Designing a minibinder against GTPase IMAP family member 8

The target is GTPase IMAP family member 8 from Neopterygii, possibly a single domain of the protein.

Target sequence: RHICLSAAHVTLVLLGRTGSGKSCCGNTILGKNVFQSLLSTKPVTTKCEKQTESIQGRQVTVIDTPDFFGDSLPDPKPHIDTCRSLVAEGPCVYLLVLQLGRFTEGEKKLVEQTERMFGRDVTRRMIILFSYGDDLEGITIQDFLKNAQTELKALVEKCGKRCHVFNNRDTSNRRQVTVLLKNVDFMLDRVKGAMKKKNKESDCIVL

Starting binder, 79 residues: MSEKLKRFLKEIRKAAKELGDKEDAELTEQVANGIAFASDEDEVSDEELEAYLKSLIEIVDDKELENKFKEIFEEVLNQ

The site centres on a target helix bearing hydrophobic V179 and F186 among positively charged R175, K182 and R190, together with a strand containing H164 and V165. The binder meets it mainly through helices 2 and 3. All replacements are in the binder, and residues numbered above 100 always belong to the target.

All structures and interface outcomes here are computed predictions, not measurements. Each candidate is built from, and compared with, the best design so far, called the template.

1. K17R, in helix 1, leaves the ranking about the same. Neither lysine nor arginine holds a steady contact with the target, and the positive charge is conserved. The starting design remains the template.

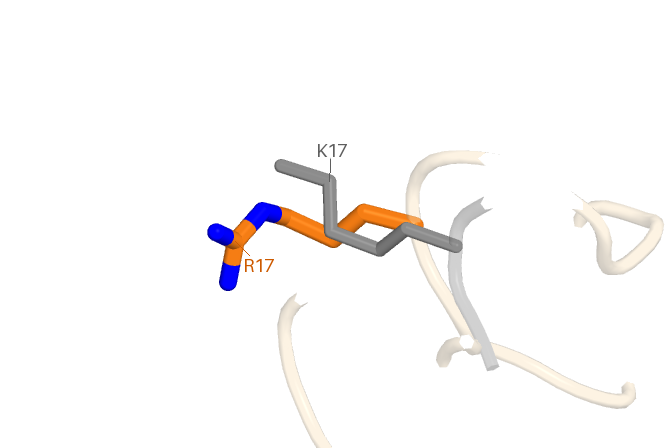
Binder replacement K17R, with the old side chain gray and the new one orange; target residues, blue in close-ups, are too distant to appear here. These views use one predicted model apiece and draw its polar contacts as dashes; the text goes by what most predictions agree on, which may be fewer bonds.

2. S55D, in helix 3, ranks better. Serine rests against target K182, whereas aspartate also forms a salt bridge with it and touches F186. Pairing an acid with this lysine probably explains the gain, which comes despite the loss of a salt bridge between binder E41 and K197. D55 enters the template.

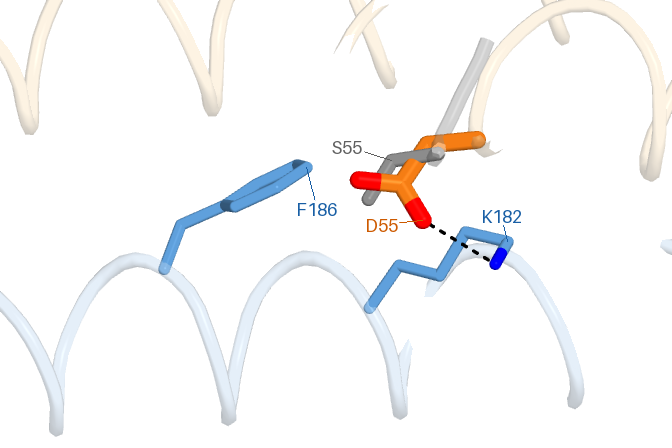
S55D beside target K182 and F186.

3. With L27K, in helix 2, predicted affinity decreases sharply. Leucine lies against target R175, Q176 and V179. Lysine loses Q176 and brings its positive charge close to R175, while binder Q30 loses its hydrogen bond to the V165 backbone. Charge repulsion and poorer hydrophobic packing are the likely costs, and L27 stays.

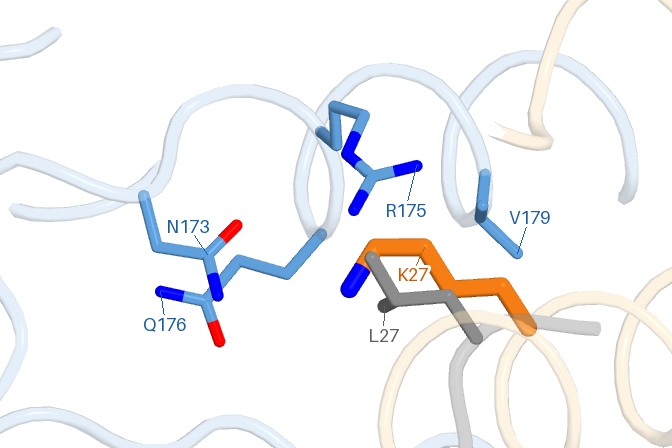
L27K among target N173, R175, Q176 and V179.

4. E29K, also in helix 2, makes the modelled interaction weaker. The side chain moves from target T140 to Q142. Packing is lost between binder E23 and R175 and between binder L27 and Q176, as is the hydrogen bond from binder Q30 to V165. The charge reversal may unsettle the helix on this largely positive site. The template is unchanged.

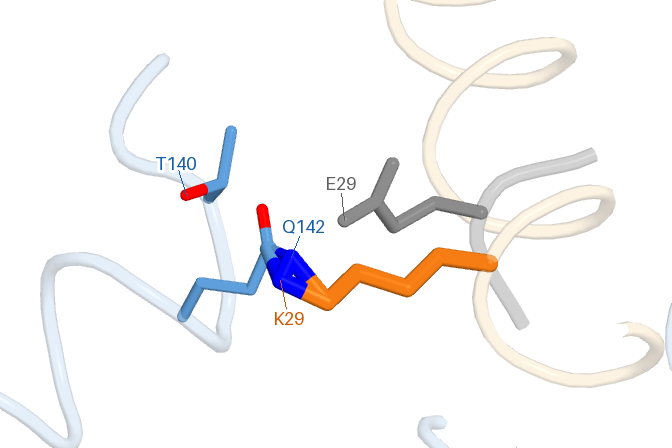
E29K with target T140 and Q142.

5. The candidate combining E29M in helix 2 with I59L in helix 3 ranks far worse. Methionine trades target T140 for Q142. Leucine keeps the backbone hydrogen bond to R175 and the contact with V179, but no longer reaches K182. Binder D55 and E58 lose their packing against F186 and K182, respectively, although binder E48 now touches target residue H2. Looser packing along helix 3 could be responsible, but the effects of the replacements cannot be separated. Neither is kept.

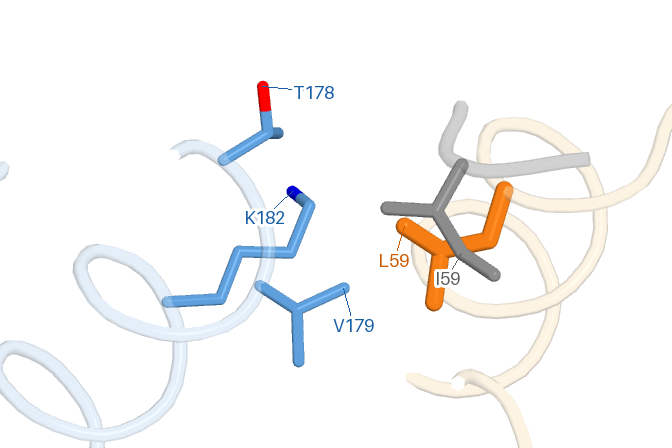
I59L near target T178, V179 and K182.

6. Predicted affinity decreases with L27I. Isoleucine still meets target R175 and V179 but loses Q176. Because the two side chains are alike in size and hydrophobicity, shape is the likely cause: isoleucine branches closer to the backbone and may fit this spot less well. Leucine is retained.

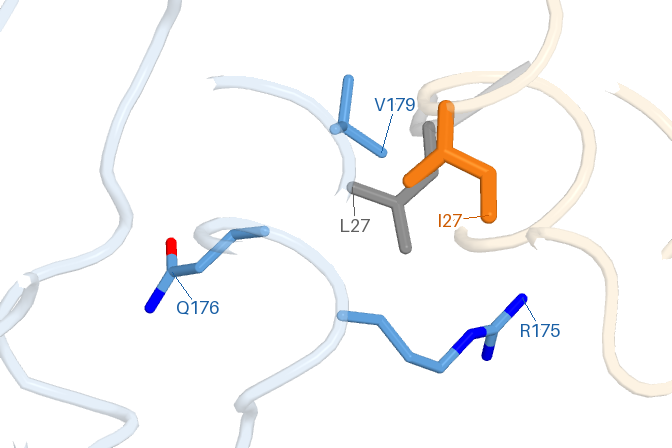
L27I against target R175, Q176 and V179.

7. E23Q and F37W are made together in helix 2, and the modelled interaction gets stronger. Glutamate 23 has a salt bridge with target R175 and a hydrogen bond to N173, but sits near negatively charged D170. Glutamine gives these up, staying against R175 and hydrogen bonding to it. At position 37, phenylalanine's contact with K161 and backbone hydrogen bond to R190 give way to tryptophan packing against I127, R162 and N183. Binder V31 also loses touch with F186. Relief of repulsion, the broader ring, or both could account for the gain. Both replacements join the template.

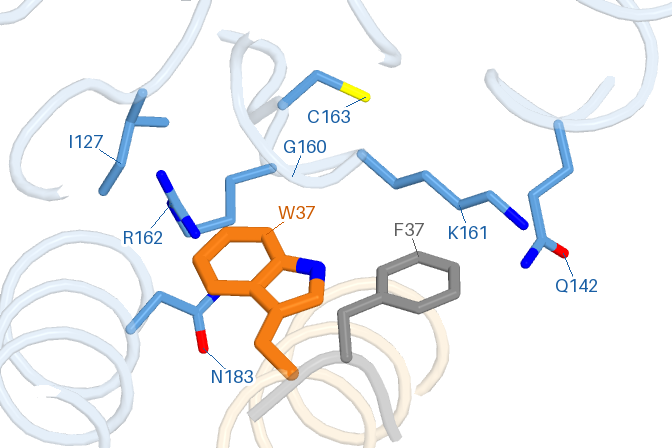
F37W with nearby target residues, including I127, K161, R162 and N183.

8. V31L, in helix 2, increases predicted affinity. In the template, valine reaches only target V179, while the longer leucine spans V179, K182 and F186. It appears to fill the hydrophobic space along the target helix more completely, outweighing the lost contact between binder D55 and F186. L31 is carried forward.

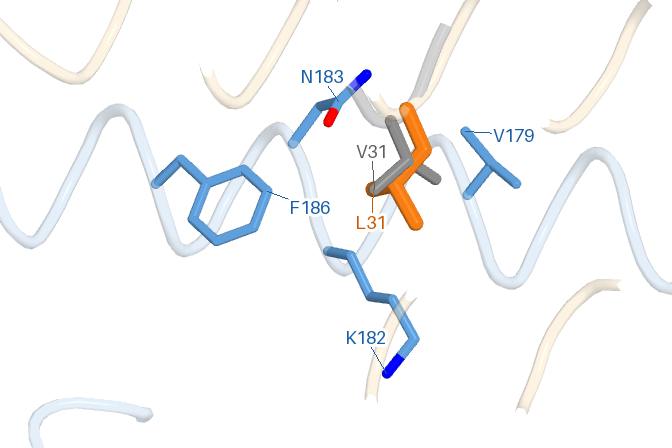
V31L facing target V179, K182, N183 and F186.

9. K22I with Q30E, both in helix 2, ranks about level with the template. Lysine 22 only grazes target G138, whereas isoleucine settles against G138 and I139. Glutamate 30 keeps the hydrogen bonds to V165 and N183 and adds one to H164, but loses packing against V165. Elsewhere, binder K17 gains a salt bridge to D143 while nearing like-charged K146, and the losses include binder L31 against V179 and the hydrogen bond from binder N33 to Q142. These shifts may cancel, and neither replacement is adopted.

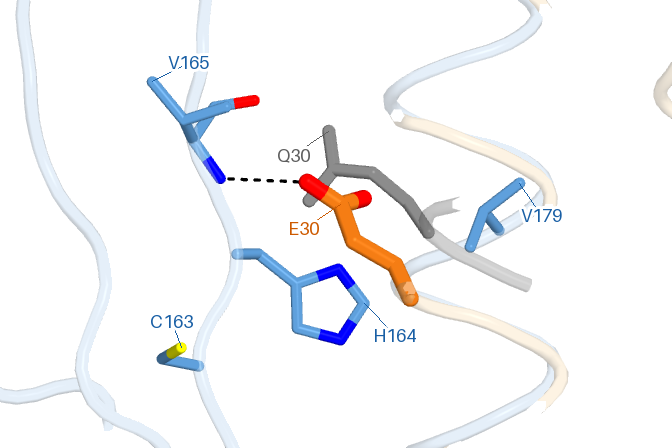
Q30E beside target C163, H164, V165 and V179.

10. When Q30F in helix 2 is paired with E58D in helix 3, the modelled interaction gets much weaker. Glutamine 30 lies along target H164 and V165 and hydrogen bonds to the V165 backbone, which a phenyl ring cannot do. Phenylalanine instead meets V179, K182 and N183, and the backbone hydrogen bond to N183 disappears. The binder shifts on the target, with its E26 engaging R175 in place of Q23 and L27. Aspartate 58 preserves the salt bridge to K182, so the contacts point toward Q30F, though this pair alone cannot establish that. Both are discarded.

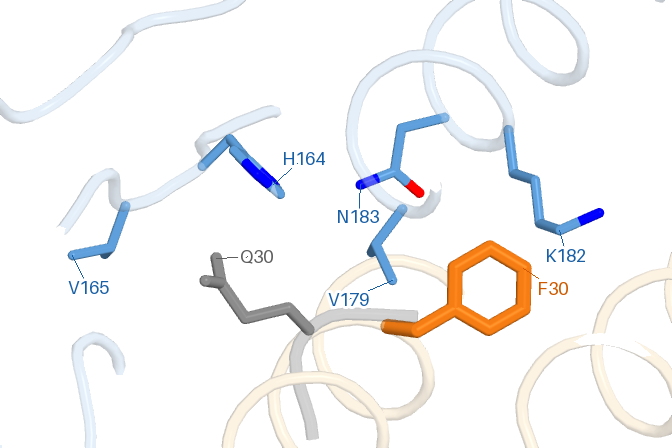
Q30F among target H164, V165, V179, K182 and N183.

11. E29N has little effect on predicted affinity. Glutamate's contact with target T140 is exchanged for a hydrogen bond from asparagine to Q142. A negative charge therefore seems dispensable here, even though lysine is unfavorable. The template keeps E29.

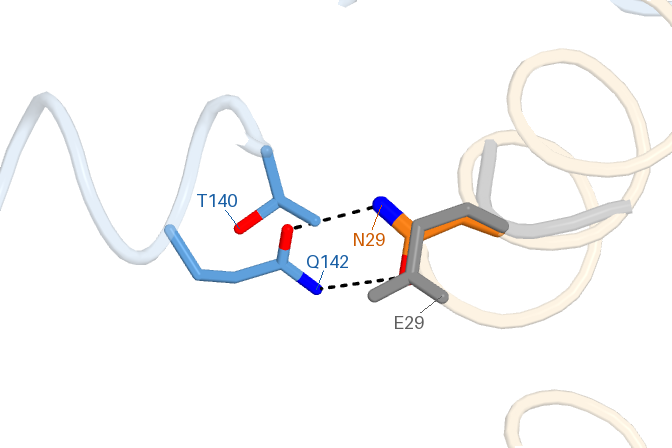
E29N near target T140 and Q142.

12. The L27Y candidate ranks about the same. Tyrosine preserves leucine's contacts with target R175, Q176 and V179 and adds a hydrogen bond to N173. Binder K22 and E26 gain contacts with G138 and I141, respectively, but binder Q23 and E29 lose packing and Q30 loses its hydrogen bond to V165. The larger ring seems to be accommodated through offsetting adjustments, and L27 remains.

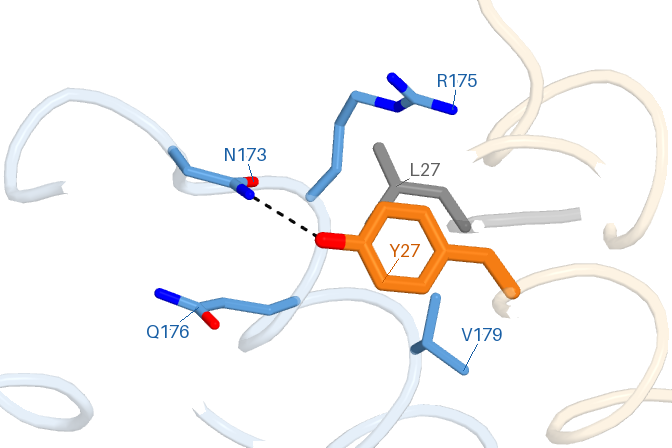
L27Y with target N173, R175, Q176 and V179.

13. With Y52F, in helix 3, the modelled interaction holds steady. Either ring rests on target F186, which suggests that the tyrosine hydroxyl contributes little. Y52 stays in the template.

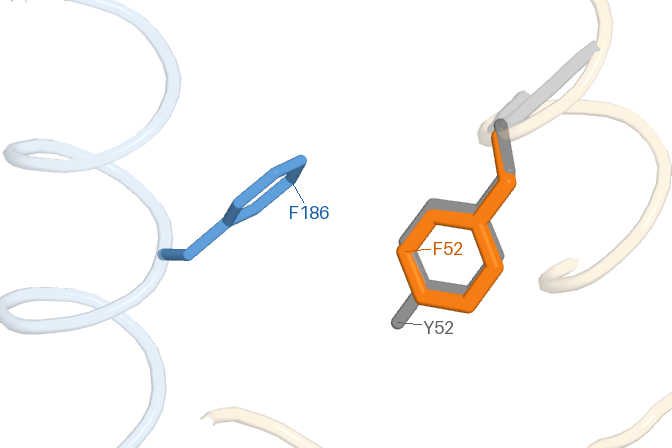
Y52F next to target F186.

14. Q30E on its own leaves predicted affinity essentially unchanged. Glutamate reproduces glutamine's packing against target H164 and V165 and its hydrogen bonds to V165 and N183. An added hydrogen bond to H164 brings no evident benefit, perhaps because a charged group is more costly to withdraw from water. Glutamine is kept.

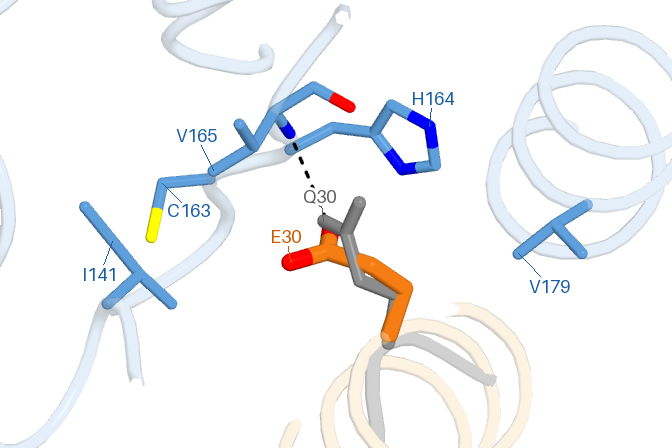
Q30E with target I141, C163, H164, V165 and V179.

15. L31Q ranks worse. Where leucine sits firmly against target V179, K182 and F186, glutamine only brushes V179, K182 and N183. A polar amide is probably a poor partner for this hydrophobic patch. New contacts from binder E41 to K197 and from binder I59 to T178 do not compensate, so L31 stays.

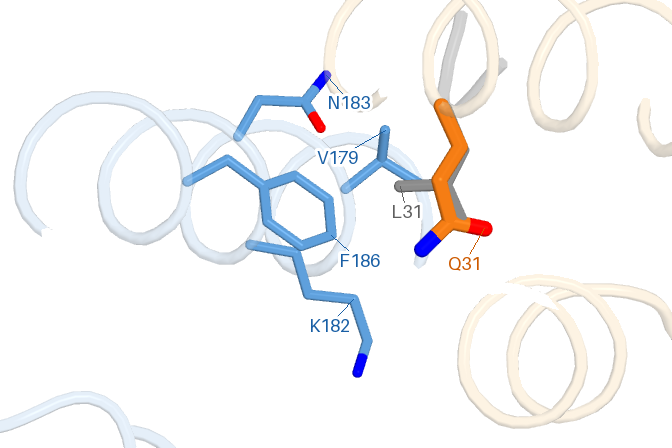
L31Q facing target V179, K182, N183 and F186.

16. E58D alone makes no appreciable difference to the ranking. The shorter acid retains both packing and a salt bridge with target K182, and binder Q23 picks up a contact with N173. This strengthens the inference that Q30F causes the large loss in candidate 10. The template retains E58.

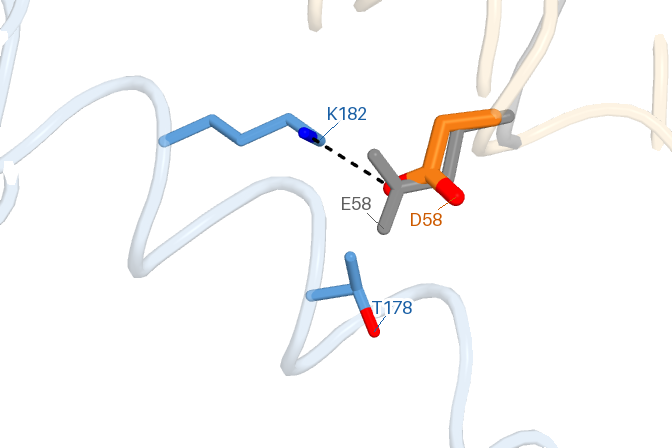
E58D beside target T178 and K182.

17. After D40E, in the loop between helices 2 and 3, the modelled interaction is about as strong as before. Aspartate forms a salt bridge with target R190, which glutamate hardly reaches, and binder E58 loses packing against K182. The loop salt bridge thus appears to contribute little. D40 is retained.

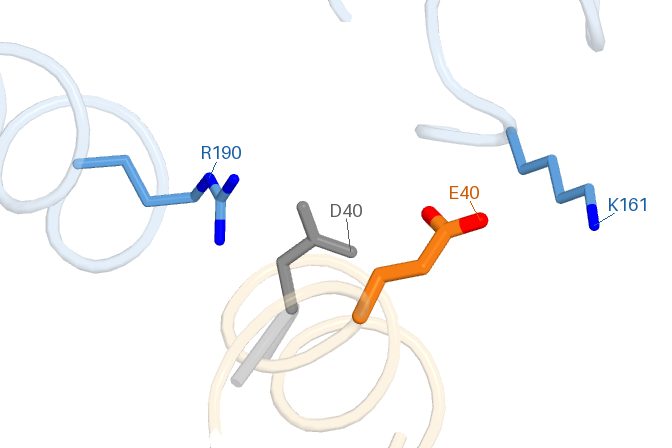
D40E near target K161 and R190.

18. Combining Q30E with the loop replacement E41D leaves predicted affinity about where it is. Glutamate 30 again keeps glutamine's contacts and adds a hydrogen bond to target H164, while neither acid at position 41 has a lasting target partner. Neither replacement is taken forward.

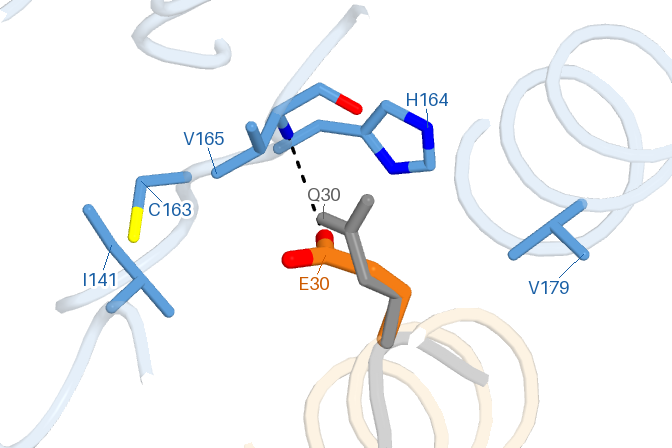
Q30E surrounded by target I141, C163, H164, V165 and V179.

The best design overall is candidate 8, which carries E23Q, V31L, F37W and S55D. It ranks far better than the starting design, and its interface is predicted with confidence.

Final sequence: MSEKLKRFLKEIRKAAKELGDKQDAELTEQLANGIAWASDEDEVSDEELEAYLKDLIEIVDDKELENKFKEIFEEVLNQ

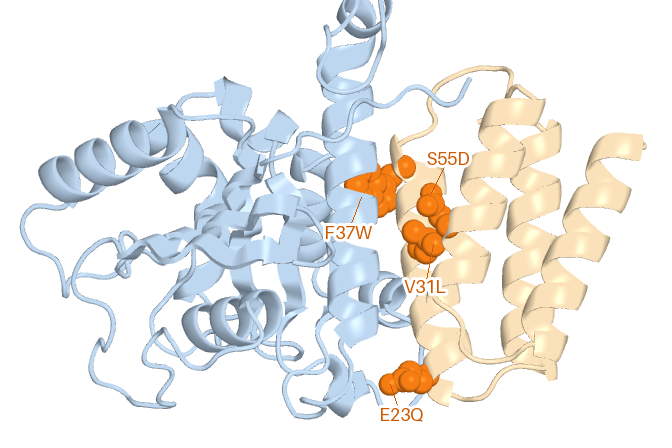
The final complex, with the target pale blue, the binder pale orange and the side chains that differ from the start as orange spheres.

The predictions favor a binder that covers target V179 and F186 with well-fitted hydrophobic side chains. Leucine suits binder positions 27 and 31, supported by I35, A38, I59 and an aromatic ring at 52, and tyrosine is tolerated at 27. Position 30 does best with glutamine or glutamate, either of which can hydrogen bond to the target strand at V165. Around this core, acids at binder positions 55 and 58 pair with K182, and binder D24 pairs with R175. Glutamine at 23 and tryptophan at 37 are favored together, with their separate contributions unknown.

The predictions disfavor lysine at binder position 27 or 29, isoleucine at 27, and the shorter valine or polar glutamine at 31. They also argue against combining E29M with I59L and, by inference, against phenylalanine at 30, which gives up the hydrogen bond to the target strand.